Fitting a nanobody to dUTPase

The nanobody in this tutorial covers a mostly helical surface of dUTPase, where aromatic and charged side chains lie together beside a loop.

Target sequence: MELTKLFDVQAGLKKHIGYKGKDKFSKMMLAMLVEFMECANDWRGFKYWSENPKPKKTLLEEYVDGLHFVLETGLDMLENGDIRILPKYAAAYQSSYEKGDKQIIRQYKQLTHTALYIDREAEVGANHLDAEYGELIGQYLYLGSLLGFTEEQIEQAYMEKNKVNHQRQENGY

Starting nanobody: QLQLVESGGGLVQAGGSMRLSCAASRNIIGLLTGWHRQAPGKQRELVAKIKNEYIYYADSVKGRFTISRDNTKNTVYLQMNSLKVEDTAVYYCAAYSFSEGSEYWGQGTQVTVSS

A model of the two together, with the target as the first chain:
Amino acid sequence: MELTKLFDVQAGLKKHIGYKGKDKFSKMMLAMLVEFMECANDWRGFKYWSENPKPKKTLLEEYVDGLHFVLETGLDMLENGDIRILPKYAAAYQSSYEKGDKQIIRQYKQLTHTALYIDREAEVGANHLDAEYGELIGQYLYLGSLLGFTEEQIEQAYMEKNKVNHQRQENGY
Amino acid sequence: QLQLVESGGGLVQAGGSMRLSCAASRNIIGLLTGWHRQAPGKQRELVAKIKNEYIYYADSVKGRFTISRDNTKNTVYLQMNSLKVEDTAVYYCAAYSFSEGSEYWGQGTQVTVSS
Repeated sequence: MELTKLFDVQAGLKKHIGYKGKDKFSKMMLAMLVEFMECANDWRGFKYWSENPKPKKTLLEEYVDGLHFVLETGLDMLENGDIRILPKYAAAYQSSYEKGDKQIIRQYKQLTHTALYIDREAEVGANHLDAEYGELIGQYLYLGSLLGFTEEQIEQAYMEKNKVNHQRQENGY
Repeated sequence: QLQLVESGGGLVQAGGSMRLSCAASRNIIGLLTGWHRQAPGKQRELVAKIKNEYIYYADSVKGRFTISRDNTKNTVYLQMNSLKVEDTAVYYCAAYSFSEGSEYWGQGTQVTVSS
């Protein structure tokens, strides 16, 4: 997936919100973890107690909400000096074994581990996290593939979601 | 599990060179691998790390040290040139597996640089 356009769009939203608190990175990392779990709640496959553990129709929207935070993480890491350059391309990174709900569950857990690793290293002032951030994006794209989305579907949904958010901000929502 | 075994440490005069090796018990492709060091009374610090095309060096060693890998031997190297007394430390090989969420450490090898 080419990321340059997505980062440009995300940078516009970041500037529009304009939060300047020194605690922004810590809050954003928690918000990203929350979105990972909200995406899992829409996927529903871990709900062994449910008689209908099928994905919700809103799954792609929740996935895109997580993607917003993954992109925002990269922008903040660049601004804070944690990484030297934003990646221009990313491919789905297969970091686990395969097939079915077990693989998807593992992928959510792996995303959580990678996010927490980045959060810890950035907190102690590490300035060498380019590979770690690249891994986060690759793992997130692989989750999208496991959930049944193509890169085109993800990009289109991201652009539509950002267009709606921009219109809401202009209207004072 | 992944086991890491360092070798190549020892005593060297300032201005000299030394190569450290870290042998892994299995394939390290896709792992984040690197070298840390701990001088007496100091905290362990990152020296260099490598994953694919991503290579990092601490400012204190940039231009003097080179990290590399030999995938056919599952081995990570640290070439140390223009050694200074300040480079005296125990050097540790480390690896991180993103797929497992696990860190692995070697036992360390002593490097002593005499004036």

All structures and binding effects here come from computation rather than experiment. Residues are numbered sequentially along each chain, without an antibody numbering scheme. Each round makes substitutions in the template, meaning the best design so far.

Round 1. Problem: Do K51L in CDR2 and Y96V in CDR3 help or harm binding? Solution: They are predicted to help, and both join the template. Binder position 51 trades a salt bridge with target E135 for packing against A131 and E135. The smaller V96 still touches target Y117, while binder F98 gains contact with target H113 and Y117. Better packing may outweigh the lost charge pair, though neither substitution is tested alone.

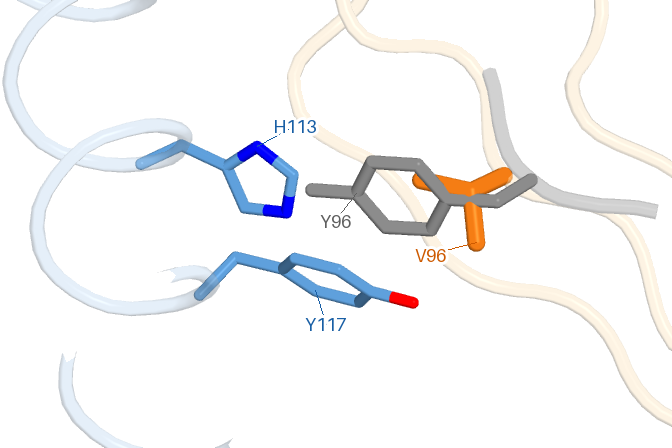
Y96V beside target H113 and Y117, with the old side chain gray, the new one orange and target residues blue. Dashes in these pictures mark polar contacts in a single prediction; the description keeps to bonds found in a majority of the models.

Round 2. Problem: How does binding shift, if at all, with L32F, Y54F and S99L? Solution: Predicted binding shifts sharply downward, so the template stays. Previously, L32 in CDR1 rests against target E132, Y54 hydrogen-bonds to the target H128 backbone, and the S99 backbone bonds to target R106 and Q110. The variant cannot be placed reliably, so crowding and the missing tyrosine hydroxyl are only possible causes.

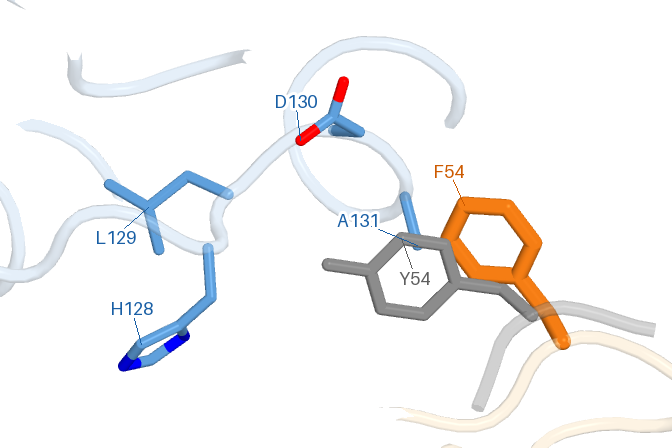
Y54F laid onto the earlier design's pose, near target H128, L129, D130 and A131.

Round 3. Problem: Is the variant with E100D and E103D in CDR3 an improvement over the template? Solution: No, it is a large predicted step backward. D100 loses glancing contact with target R106 and Q110. D103 keeps the salt bridge to target R120 but gives up H113 and Y117. Aspartate is one carbon shorter than glutamate, so reach may matter in this version of the loop.

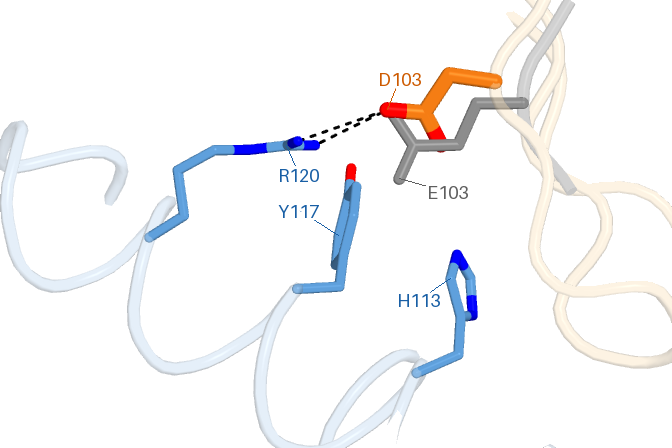
E103D with target H113, Y117 and R120.

Round 4. Problem: Do V96Y and S97D affect how the nanobody binds? Solution: They don't appear to in the prediction, and neither is kept. Tyrosine lies against target Y117 as valine does, while D97 loses serine's faint touch on target H113. Binder L32 gains target Y117, but binder F98 loses target H113 and E132, so the changes may cancel.

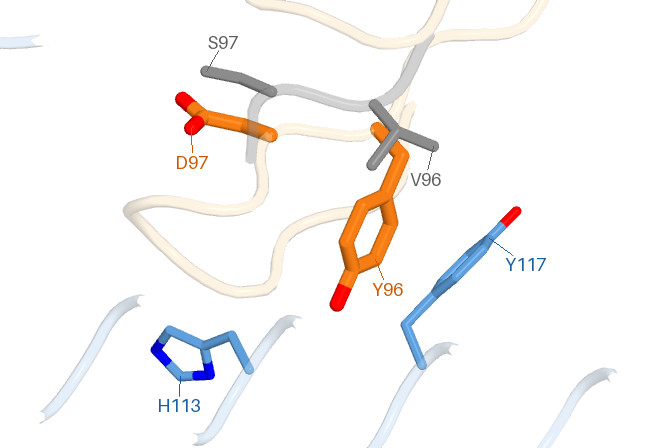
V96Y and S97D with target H113 and Y117.

Round 5. Problem: What happens to binding if we go with Y56L and E100D? Solution: It is predicted to get much weaker. In the template, Y56 in CDR2 leans on target H128, and E100 only grazes the target. Leucine may be a poor substitute for a flat ring against histidine, but no dependable structure emerges, and E100D could also be responsible.

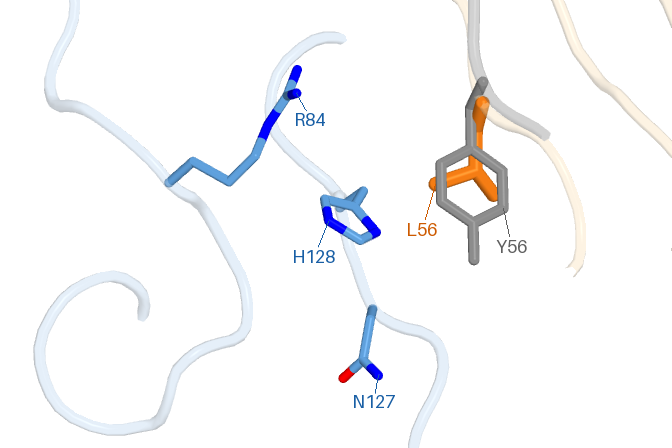
Y56L with target R84, N127 and H128.

Round 6. Problem: Do N52R, V96Y and S102R help or harm binding? Solution: They help, by prediction, and all are carried forward. Where N52 in CDR2 has no stable partner, the long, positive arginine reaches target Y93 and forms a salt bridge with E135. Y96 keeps the contact with target Y117, and R102 makes no lasting contact. R52 is the likeliest contributor, although this round does not isolate it.

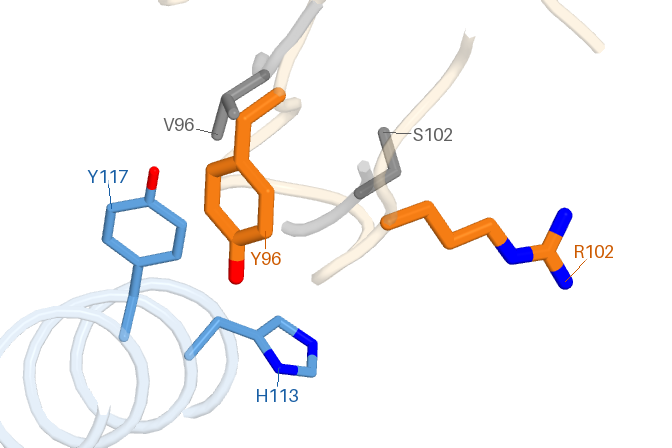
V96Y and S102R with target H113 and Y117.

Round 7. Problem: How does binding shift, if at all, with L31I and E103D? Solution: Computed binding shifts upward, and both enter the template. Position 31 in CDR1 has no steady contact before or after, and either acid at 103 pairs with target R120. Binder Y96 gains a hydrogen bond to the target H113 backbone, which suggests an indirect adjustment of CDR3. E103D also appears in round 3, so that loss may reflect its companion substitution or the different template.

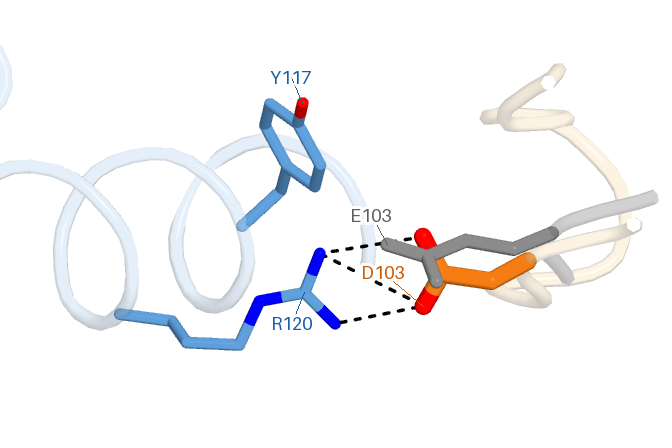
E103D with target Y117 and R120.

Round 8. Problem: Is the variant with F98N and S99D an improvement over the template? Solution: No, predicted binding falls far back. The F98 ring in CDR3 lies against target Q110, T114, Y117 and E135, whereas asparagine keeps only the backbone hydrogen bond to H113. D99 finds a salt bridge with target R106 and a hydrogen bond to Q110, but these apparently cannot replace the broad aromatic packing.

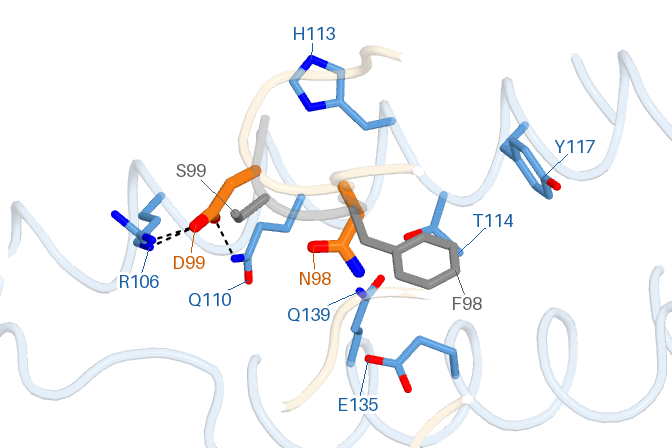
F98N and S99D with target R106, Q110, H113, T114, Y117, E135 and Q139.

Round 9. Problem: Do F98V, S99H and G101Y affect how the nanobody binds? Solution: They seem to: modelled binding weakens greatly. V98 touches target Y117, E132 and E135, H99 meets target E135, and Y101 rests on target H113. However, the substituted positions all lose their backbone hydrogen bonds to H113, and binder L32 and Y96 leave target Y117. Redistributing bulk probably reseats CDR3 less favorably.

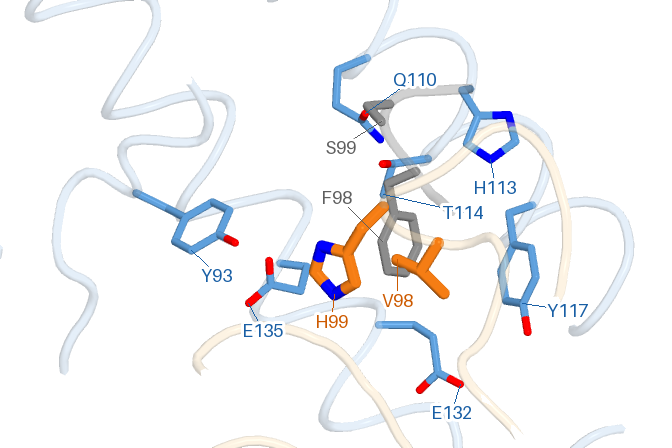
F98V and S99H with target Y93, Q110, H113, T114, Y117, E132 and E135.

Round 10. Problem: What happens to binding if we go with R52K and Y96D? Solution: It is expected to get far weaker, and the model finds no convincing placement. Lysine preserves the charge that R52 offers target E135. Aspartate puts a charge where Y96 packs against target Y117, making it the stronger suspect, since taking a charged group out of water is costly.

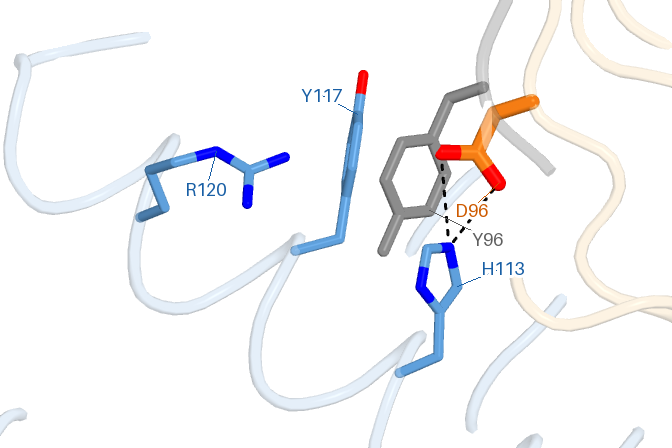
Y96D with target H113, Y117 and R120.

Round 11. Problem: Do G30P in CDR1 and K49R in CDR2 help or harm binding? Solution: They harm predicted binding considerably. Arginine retains lysine's salt bridge with target E132 and hydrogen bond to H128, but loses the packing on H128 and the bond to its backbone. Its broader tip may fit this site poorly. Proline loses glycine's slight touch on target E135 and could also strain CDR1.

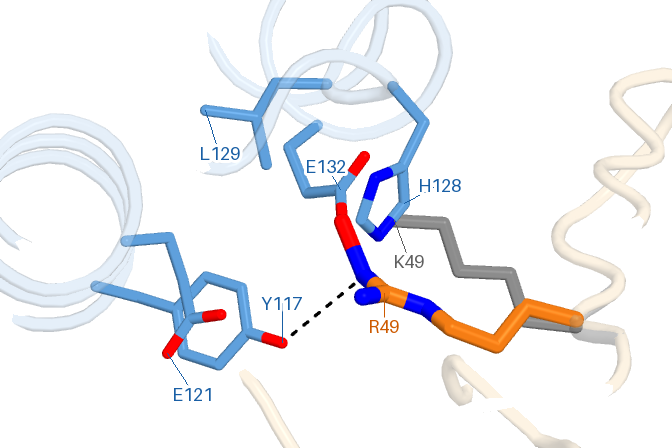
K49R with target Y117, E121, H128, L129 and E132.

Round 12. Problem: How does binding shift, if at all, with R52N, R102S and D103E, each restoring a starting residue? Solution: It shifts steeply downward in the prediction. N52 merely brushes target Y93 and E135, giving up arginine's packing and salt bridge. Position 102 still has no stable partner, and 103 still pairs with target R120. This points toward position 52, though binder F98 and S99 also lose backbone bonds to target H113.

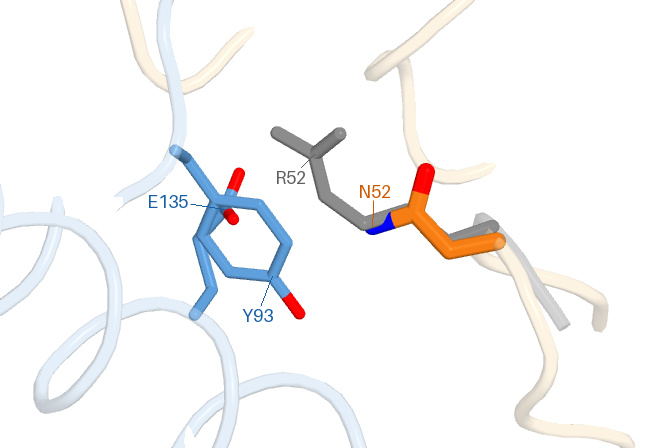
R52N with target Y93 and E135.

Round 13. Problem: Is the variant with L51R and Y96F an improvement over the template? Solution: No, it is a major computed setback. R51 keeps the contact with target A131 and adds a salt bridge to E135. F96 still meets target Y117 but, lacking a hydroxyl, loses the bond to the H113 backbone. That loss, or repulsion between binder R51 and R52, may contribute, but the contacts do not readily explain so large a drop.

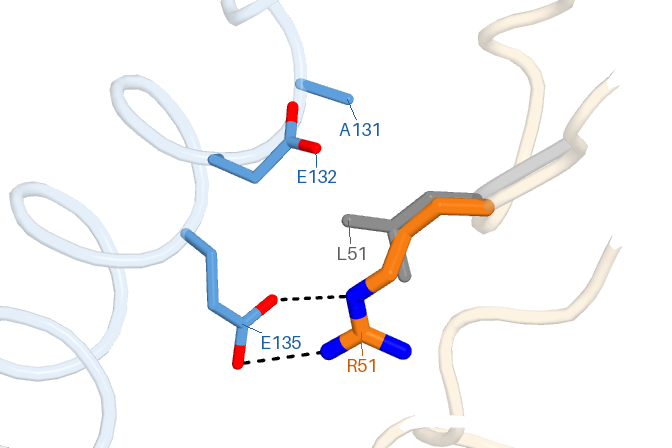
L51R with target A131, E132 and E135.

Round 14. Problem: Do L32Y, F98S and D103S affect how the nanobody binds? Solution: They seem to: predicted binding weakens severely. They enlarge a leucine that sits against target Y117 and E132, remove the widely packed F98 ring, and take away the acid facing target R120. Without a trustworthy structure, any of these could be responsible.

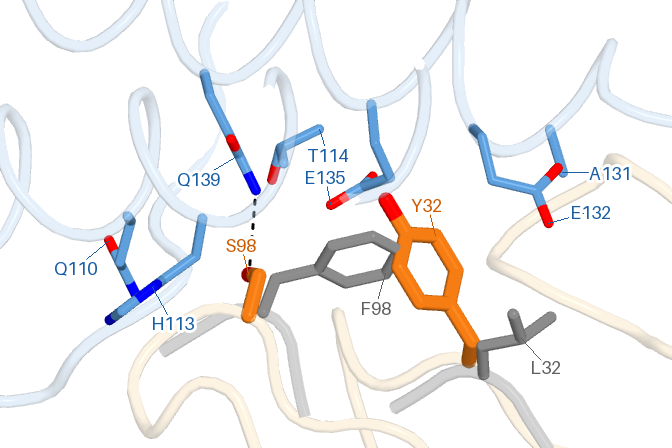
F98S and L32Y with target Q110, H113, T114, A131, E132, E135 and Q139.

Round 15. Problem: What happens to binding if we go with R52K and Y56W? Solution: Predicted binding is roughly unchanged, and the template stays. Like arginine, K52 lies against target Y93 and pairs with E135, while W56 takes over tyrosine's contact with target H128. A long cation and an aromatic ring seem sufficient here, which strengthens the suspicion of Y96D in round 10.

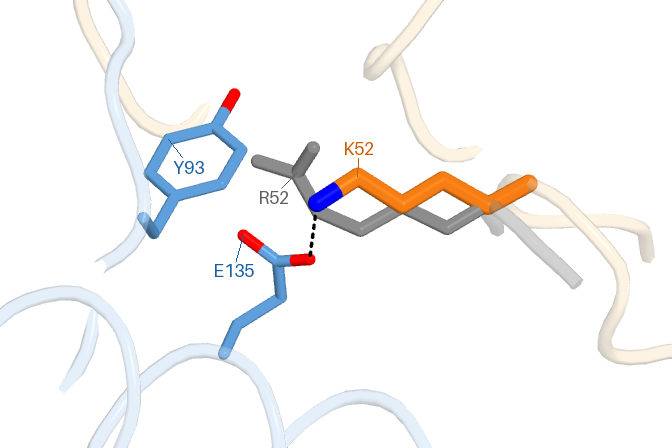
R52K with target Y93 and E135.

The best design is the template from round 7. It carries L31I, K51L, N52R, S102R and E103D, has a confidently modelled interface, and is predicted to bind far better than the start.

Final nanobody: QLQLVESGGGLVQAGGSMRLSCAASRNIIGILTGWHRQAPGKQRELVAKILREYIYYADSVKGRFTISRDNTKNTVYLQMNSLKVEDTAVYYCAAYSFSEGRDYWGQGTQVTVSS

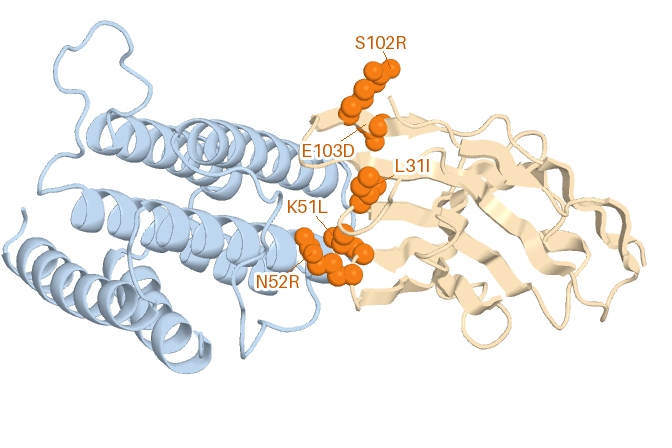
The final complex, with the target pale blue, the binder pale orange and side chains that differ from the start as orange spheres.

In the binder's CDR3, the predictions favor phenylalanine at 98, spread across target Q110, T114, Y117 and E135. They also favor small residues at 99 and 101, whose backbones bond to target H113, and an acid at 103 facing target R120. Position 96 suits an uncharged side chain against target Y117: valine serves in the earlier template, while tyrosine can add a hydrogen bond. Binder L32 packs against that same target ring.

In CDR2, they favor lysine at 49 for target H128 and E132, leucine at 51 and tyrosine at 54 against target A131, a long positive side chain at 52 for target Y93 and E135, and an aromatic ring at 56 on target H128.

Because the substitutions come in groups, the cautions are inferences: avoid shrinking binder position 98, charging 96, enlarging 32 or shortening the acid at 100, and do not count on a new salt bridge to repay lost packing.